# Nanobody mutations against a bacterial universal stress protein

Target, a bacterial universal stress protein: MRNKDILWPTDFSDTAANALRYAIEMANLYHVGLRILHVVDQPIGDENYQLLIITPEELAQTMEKAAAEKMHELLAKLNSPLKIETVIRRGDAVEEILAEAESADVGMIVIASHGRSGLAHFLSTNVAEAVANKARCPVLVVK

Starting nanobody, numbered sequentially along the chain: QVQLQESGGGLVQAGGSLRLSCAASGNPFDLDTMGWYRQAPGKEREFVAAIFFLGTTNYADSVKGRFTISRDNAKNTVYLQMNSLKPEDTAVYYCASGLYPYWGQGTQVTVSS

A model of the two together, with the target as the first chain:
């Protein structure tokens, strides 16, 4: 964990935000940076593309641009002495969280568990459980 | 909406002490990181100290060992105890939340030689 950043995946929900305070504290405690990840779900299904009259790549780019704007808004709210990096990935939430944790060699993943009545966000299912089961680094699940 | 109000600034001689207070109004104080920042004339605002949700702290190297941040959640108040003050500590001191864009109006600290 020393010299390895803390990874905080967010879907920009209030549930994910409850984990942020712990991610920041872990980063402070271990004198490391915070890495904020958002995973954009890749659009699948020809019906959606035909109704929108755009390509799957054009839709994905639009979703990534919207995510980047949300990420900038999130950063603008923070007053922190920590080094913060942001990452946007496309794909399956579990796969991309694990891939980012490995590629950046993170020291810990701090992830919110979606409690009960969830919204249709990528952290609203068993994502936290799957990450905790498969990750090669410590995982702190915040309920 | 959160509002932050600093107090406790003033004029003090080098080697002296001051204690700043930051009273917060609003609901999320207990669940947030709080910090102190300062800005000297003609300089950019710089980090001084932070206290995090679970009580760990962080200090700028220039104040470490001399300043202590603490808080009283029952009073929604964060404190900065400043000891062994130096002329280079002269600045306007601002209280800020760590997870939200809330800032106080600032309180002047002047340390004379």
């Amino acid at each position: 964990m020393r010299n390895k950043d803390i990874l905080w995946p967010t879907d920009f929900s209030d549930t994910a935000a409850n984990a942020l305070r712990y991610a920041i504290e872990m980063a402070n405690l271990y004198h490391v940076g915070l890495r904020i990840l958002h995973v954009v779900d890749q659009p699948i299904g020809d019906e959606n593309y035909q109704l929108l009259i755009i390509t799957p790549e054009e839709l994905a780019q639009t979703m990534e641009k919207a995510a980047a704007e949300k990420m900038h808004e999130l950063l603008a709210k923070l007053n922190s002495p920590l080094k913060i990096e942001t990452v946007i990935r496309r794909g399956d939430a579990v796969e991309e969280i694990l891939a980012e944790a490995e590629s950046a060699d993170v020291g810990m993943i701090v992830i919110a568990s979606h409690g009960r009545s969830g919204l249709a966000h990528f952290l609203s299912t068993n994502v936290a459980e799957a990450v905790a089961n498969k990750a090669r680094c410590p995982v702190l699940v915040v309920k | 909406q959160v509002q932050l109000q600093e107090s406790g600034g003033g004029l003090v001689q080098a080697g002296g002490s001051l204690r700043l207070s930051c009273a917060a109004s609003g609901n999320p104080f207990d669940l947030d990181t709080m910090g102190w920042y300062r800005q000297a004339p003609g300089k950019e605002r710089e980090f001084v100290a932070a206290i995090f949700f679970l009580g760990t702290t962080n200090y700028a190297d220039s104040v470490k060992g001399r300043f202590t941040i603490s808080r009283d959640n029952a009073k929604n108040t964060v404190y900065l105890q400043m000891n062994s003050l130096k002329p280079e500590d002269t600045a306007v001191y601002y209280c800020a939340s760590g997870l939200y864009p809330y800032w106080g109006q600032g309180t002047q600290v002047t340390v004379s030689s």

All structures and binding effects here are computed rather than measured, and may be mistaken.

## CDR2 and CDR3 at the target's helices

Step 1 mutates the binder from G to T at position 55, and predicted binding appears greatly diminished. The backbone of G55, in CDR2, hydrogen-bonds to target E25, whereas the variant has no reliable pose. A branched side chain may disfavor the backbone shape that glycine allows.

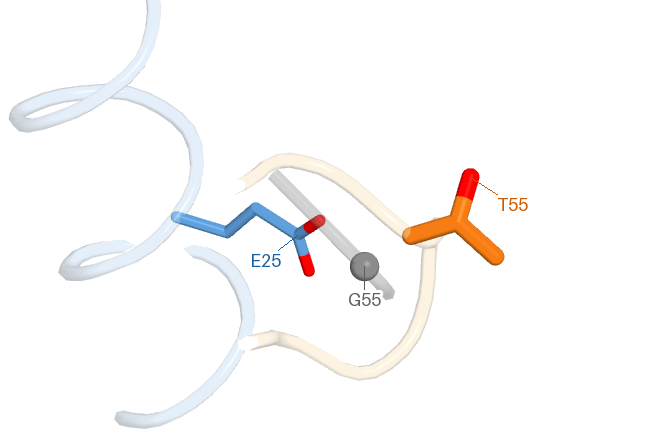
G to T at position 55 near target E25, with the old side chain gray, the new one orange and target residues blue. Each close-up shows one of several predicted models, with close polar atoms joined by dashes; the text counts only contacts that most of the models share.

Step 2 tries L to E at position 99, in CDR3, which is predicted to hurt binding. Leucine packs against target L20 and R21. Glutamate contacts R21 and I24 and adds a backbone hydrogen bond to N79, while CDR2 trades some contacts for others. This partly nonpolar patch probably suits leucine better than a charge.

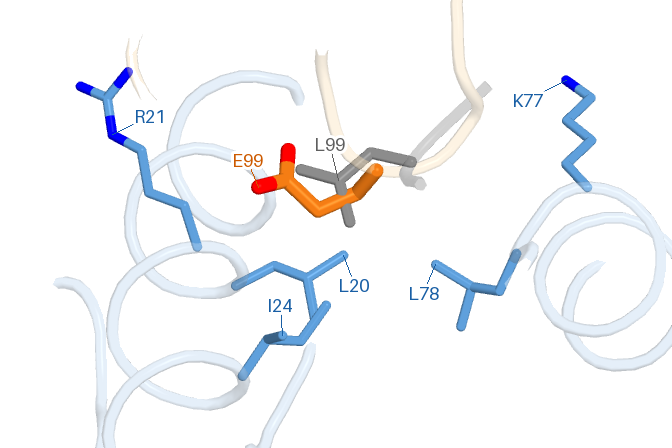
L to E at position 99, with target L20, R21 and I24.

In step 3, the predicted effect of P to K at position 101 is strongly negative. CDR3's P101 rests against target K77, and the variant cannot be placed with confidence. Losing proline's rigidity or bringing two positive charges together could be responsible.

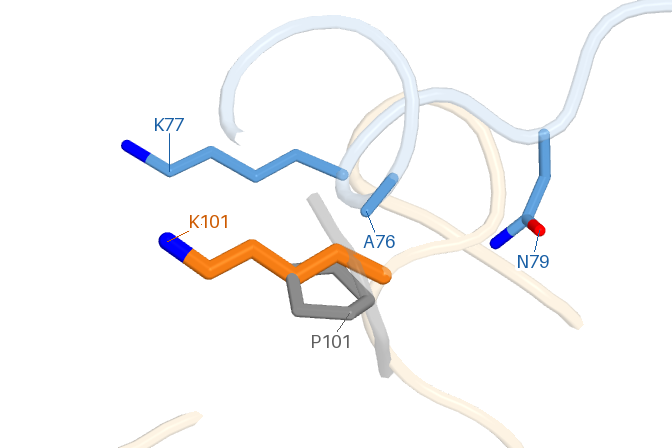
P to K at position 101, overlaid on the earlier pose near target K77 and N79.

In step 4, the binder bearing T to Y at position 56 is predicted to fall far below the running best. T56, in CDR2, hydrogen-bonds to target E25 and N28. Tyrosine yields no dependable pose, perhaps because its ring carries the hydroxyl too far out.

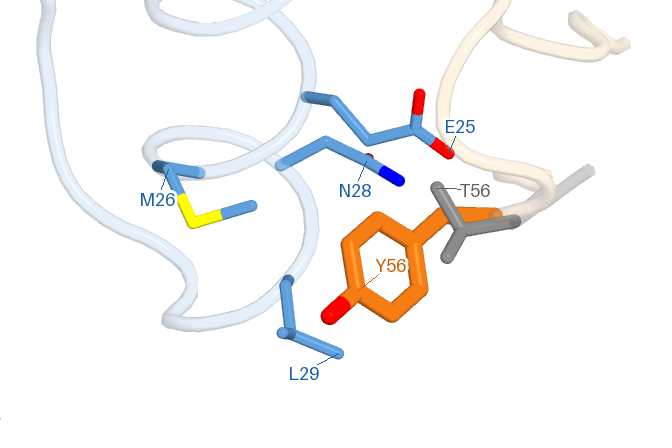
T to Y at position 56, overlaid on the earlier pose near target E25, N28 and L29.

## CDR1 and the contact loops

With T to I at position 33 in step 5, modelled binding appears sharply diminished. T33, in CDR1, has no steady target contact, so direct contacts do not explain why the variant's pose becomes uncertain.

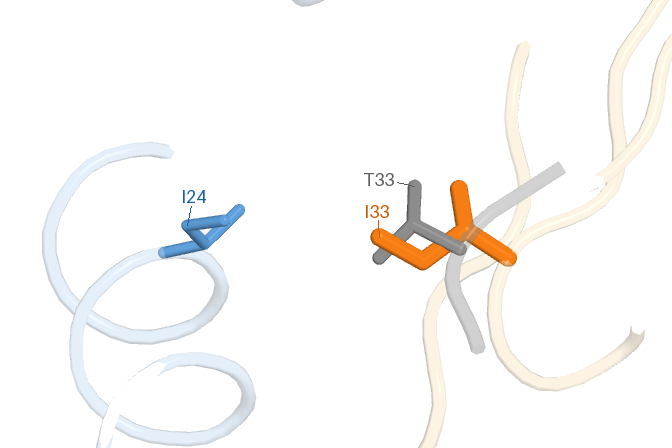
T to I at position 33, with target I24.

Step 6 combines T to I at position 33 with L to G at position 99, and the pair is predicted to hurt binding badly. Glycine removes the side chain that meets target L20 and R21, and no reliable pose emerges. Since I33 does this alone, glycine's share is unknown.

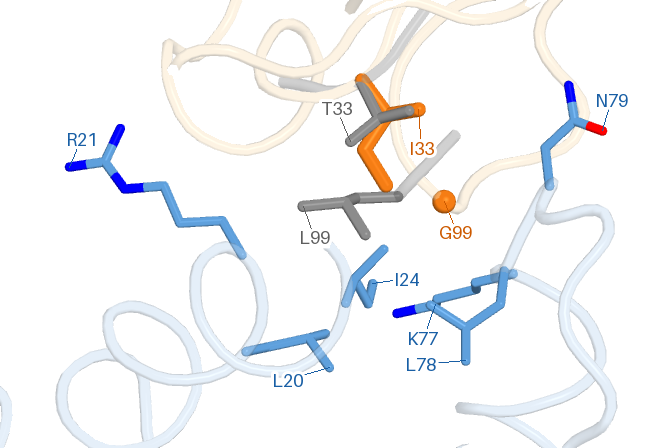
L to G at position 99 and T to I at position 33, with target L20, R21 and I24.

In step 7, the computed effect of F to W at position 53 with G to F at position 98 is strongly negative. In the running best, F53 lies against target R21 and Y22, and G98 forms a backbone hydrogen bond with N79. The variant's pose is unresolved; either larger side chain might crowd the interface.

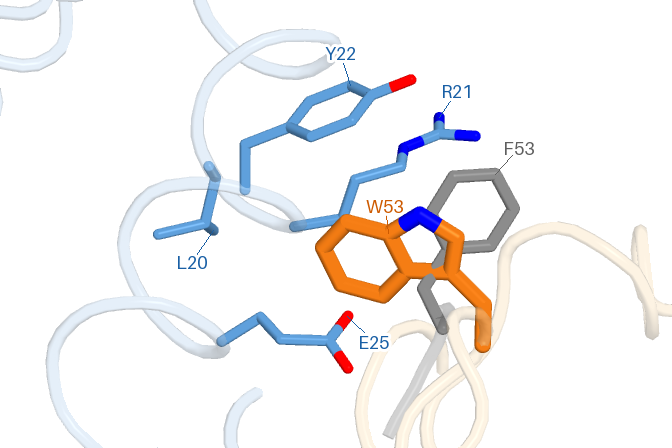
F to W at position 53, overlaid on the earlier pose near target R21, Y22 and E25.

In step 8, the binder bearing L to T at position 31, T to S at position 33 and T to S at position 56 is predicted to outperform the running best, and replaces it. The two CDR1 positions make no steady target contact before or after. S56 keeps the hydrogen bonds to target E25 and N28 and packs against L29 instead of E25, while binder F52 also loses its E25 contact. A small hydroxyl side chain seems to suit position 56, but no single mutation can be credited.

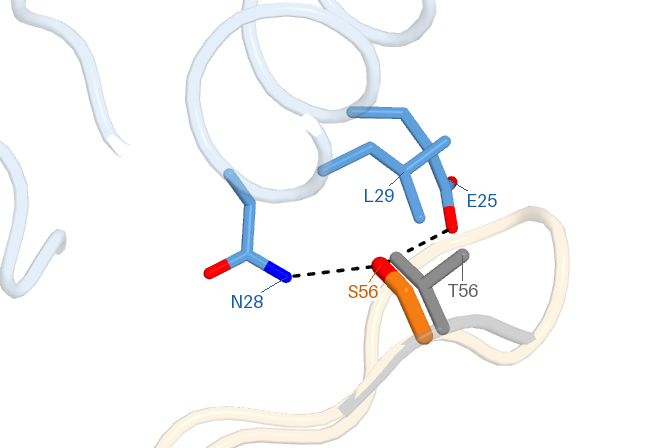
T to S at position 56, with target E25, N28 and L29.

With L to F at position 54 and Y to M at position 100 in step 9, predicted binding appears much weaker. L54 packs against target Y22 and E25, while Y100 only grazes K77 and N79. The variant has no trustworthy pose. A ring may fit poorly at position 54, though the two effects cannot be separated.

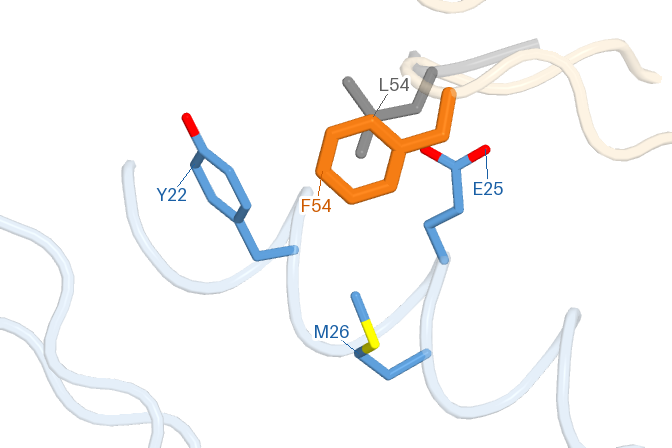
L to F at position 54, with target Y22, E25 and M26.

Step 10 tries F to K at position 29, which is predicted to help binding and is carried forward. Neither side chain at this CDR1 position touches the target steadily, so the contacts leave the gain unexplained.

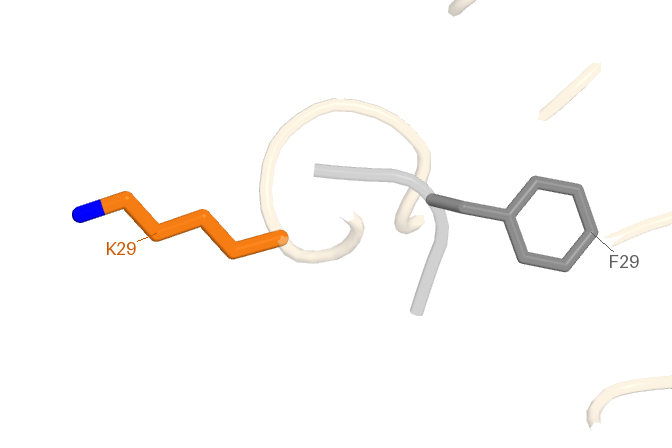
F to K at position 29, with the old binder overlaid on the new pose and no target residue close enough to draw.

In step 11, the predicted effect of F to G at position 53, S to R at position 56 and N to D at position 58 is strongly negative. These CDR2 mutations remove the ring against target R21 and Y22, the hydroxyl beside E25 and N28, and the amide that hydrogen-bonds to N28. No reliable pose remains, and any of the three could be responsible.

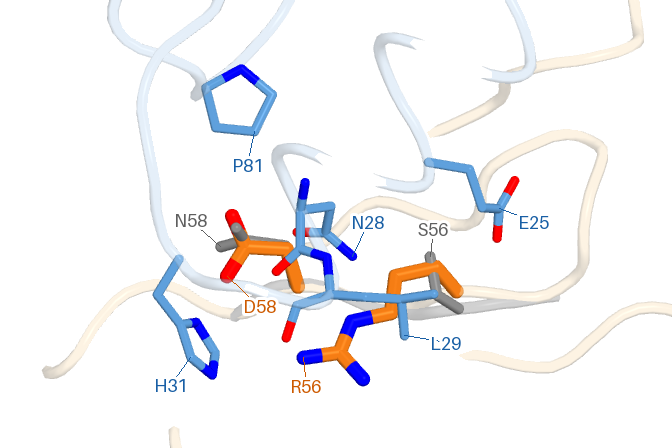
S to R at position 56 and N to D at position 58, overlaid on the earlier pose near target E25, N28 and P81.

## CDR1, CDR3 and the target's N79 loop

In step 12, the binder bearing D to E at position 30 is predicted to surpass the running best, and takes its place. Neither acidic CDR1 residue contacts the target steadily. Elsewhere, framework Y37 gains a hydrogen bond to the backbone of target N79, binder A96 meets N79, and binder L99 meets R21. The benefit is therefore probably indirect.

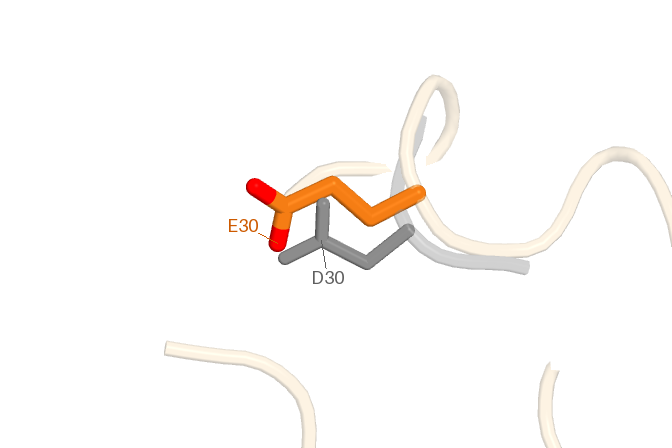
D to E at position 30, with no target residue close enough to draw.

With E to D at position 30, T to I at position 31 and S to T at position 56 in step 13, modelled binding appears greatly diminished. The CDR1 positions still lack steady contacts, and T56 keeps the hydrogen bonds while shifting its packing from target L29 to E25. Binder Y100 and P101 gain contacts, but Y37 and A96 lose target N79 and L99 loses L78. This partly undoes step 12, though no mutation is isolated.

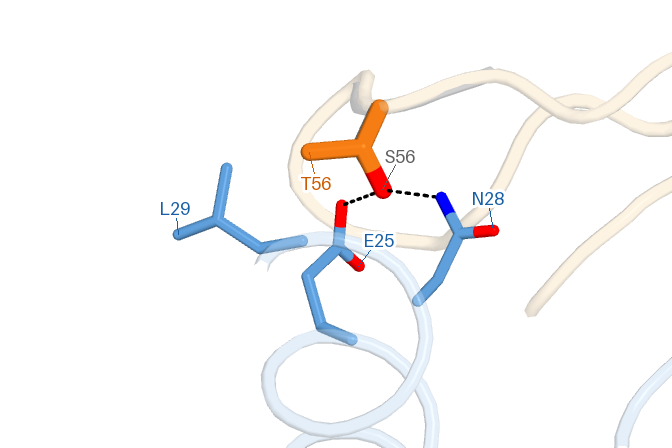
S to T at position 56, with target E25, N28 and L29.

Step 14 pairs K to F at position 29 with G to I at position 98, which is predicted to help binding, and both are kept. I98 retains glycine's backbone hydrogen bond with target N79 and adds packing against N79 and S80, while F29 brushes R21. Binder D32 and F52 gain contacts with target R21 and E25, as binder N58 and A96 lose those with P81 and N79. Isoleucine plausibly fills space that glycine leaves empty, but it is not tested alone.

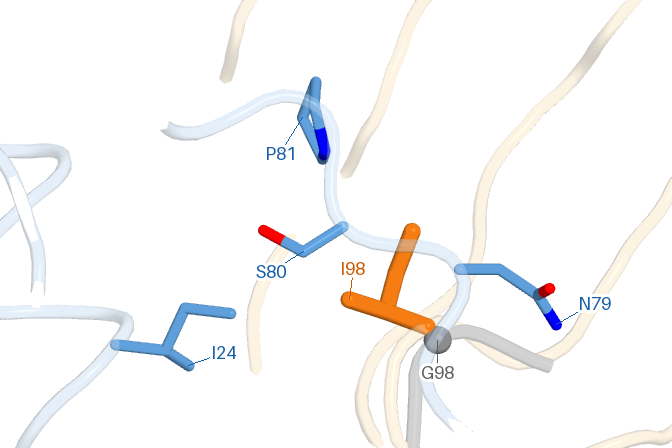
G to I at position 98, with target N79, S80 and P81.

In step 15, the computed effect of D to S at position 32, A to V at position 96 and Y to L at position 100 is negative. Binder D32 forms a salt bridge with target R21, which serine hardly reaches. Position 96 still only grazes target N79, and position 100 keeps its backbone hydrogen bond there. Binder F29 and W103 gain contacts, but L99 loses target I24 and L78. The lost charge pair and nonpolar packing may explain the decline.

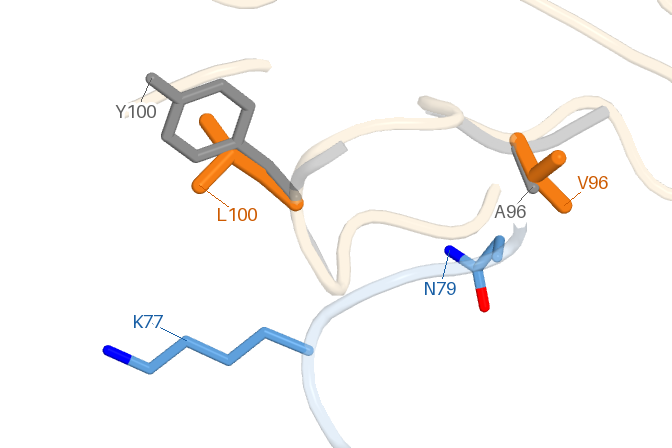
Y to L at position 100 and A to V at position 96, with target K77 and N79.

## The whole interface

The best design comes from step 14 and is predicted to bind far better than the start, with a confidently modelled interface. It carries E30, T31, S33, S56 and I98.

Its sequence: QVQLQESGGGLVQAGGSLRLSCAASGNPFETDSMGWYRQAPGKEREFVAAIFFLGSTNYADSVKGRFTISRDNAKNTVYLQMNSLKPEDTAVYYCASILYPYWGQGTQVTVSS

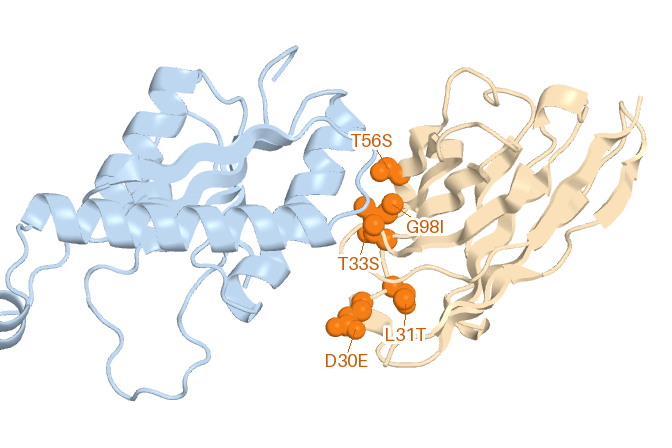
The final complex, with the target pale blue, the binder pale orange and side chains that differ from the start as orange spheres.

Along the target helix spanning L20 to L29, the predictions favor a CDR2 with nonpolar F52, F53 and L54, glycine at position 55 and a small hydroxyl side chain at position 56. Backbone and side-chain hydrogen bonds from binder positions 53 to 58 hold target E25 and N28, and acidic binder D32 pairs with R21.

Around the target's N79 loop, they favor preserving the CDR3 backbone hydrogen bonds, supported by framework Y37, F47 and W103. Nonpolar I98 covers target N79 and S80, L99 spans L20, R21, I24 and L78, and P101 meets K77.

The predictions disfavor threonine at binder position 55, tyrosine at 56, glutamate at 99, lysine at 101 and isoleucine at 33. Larger rings at positions 53, 54 and 98 are also suspect, though tested only in combination.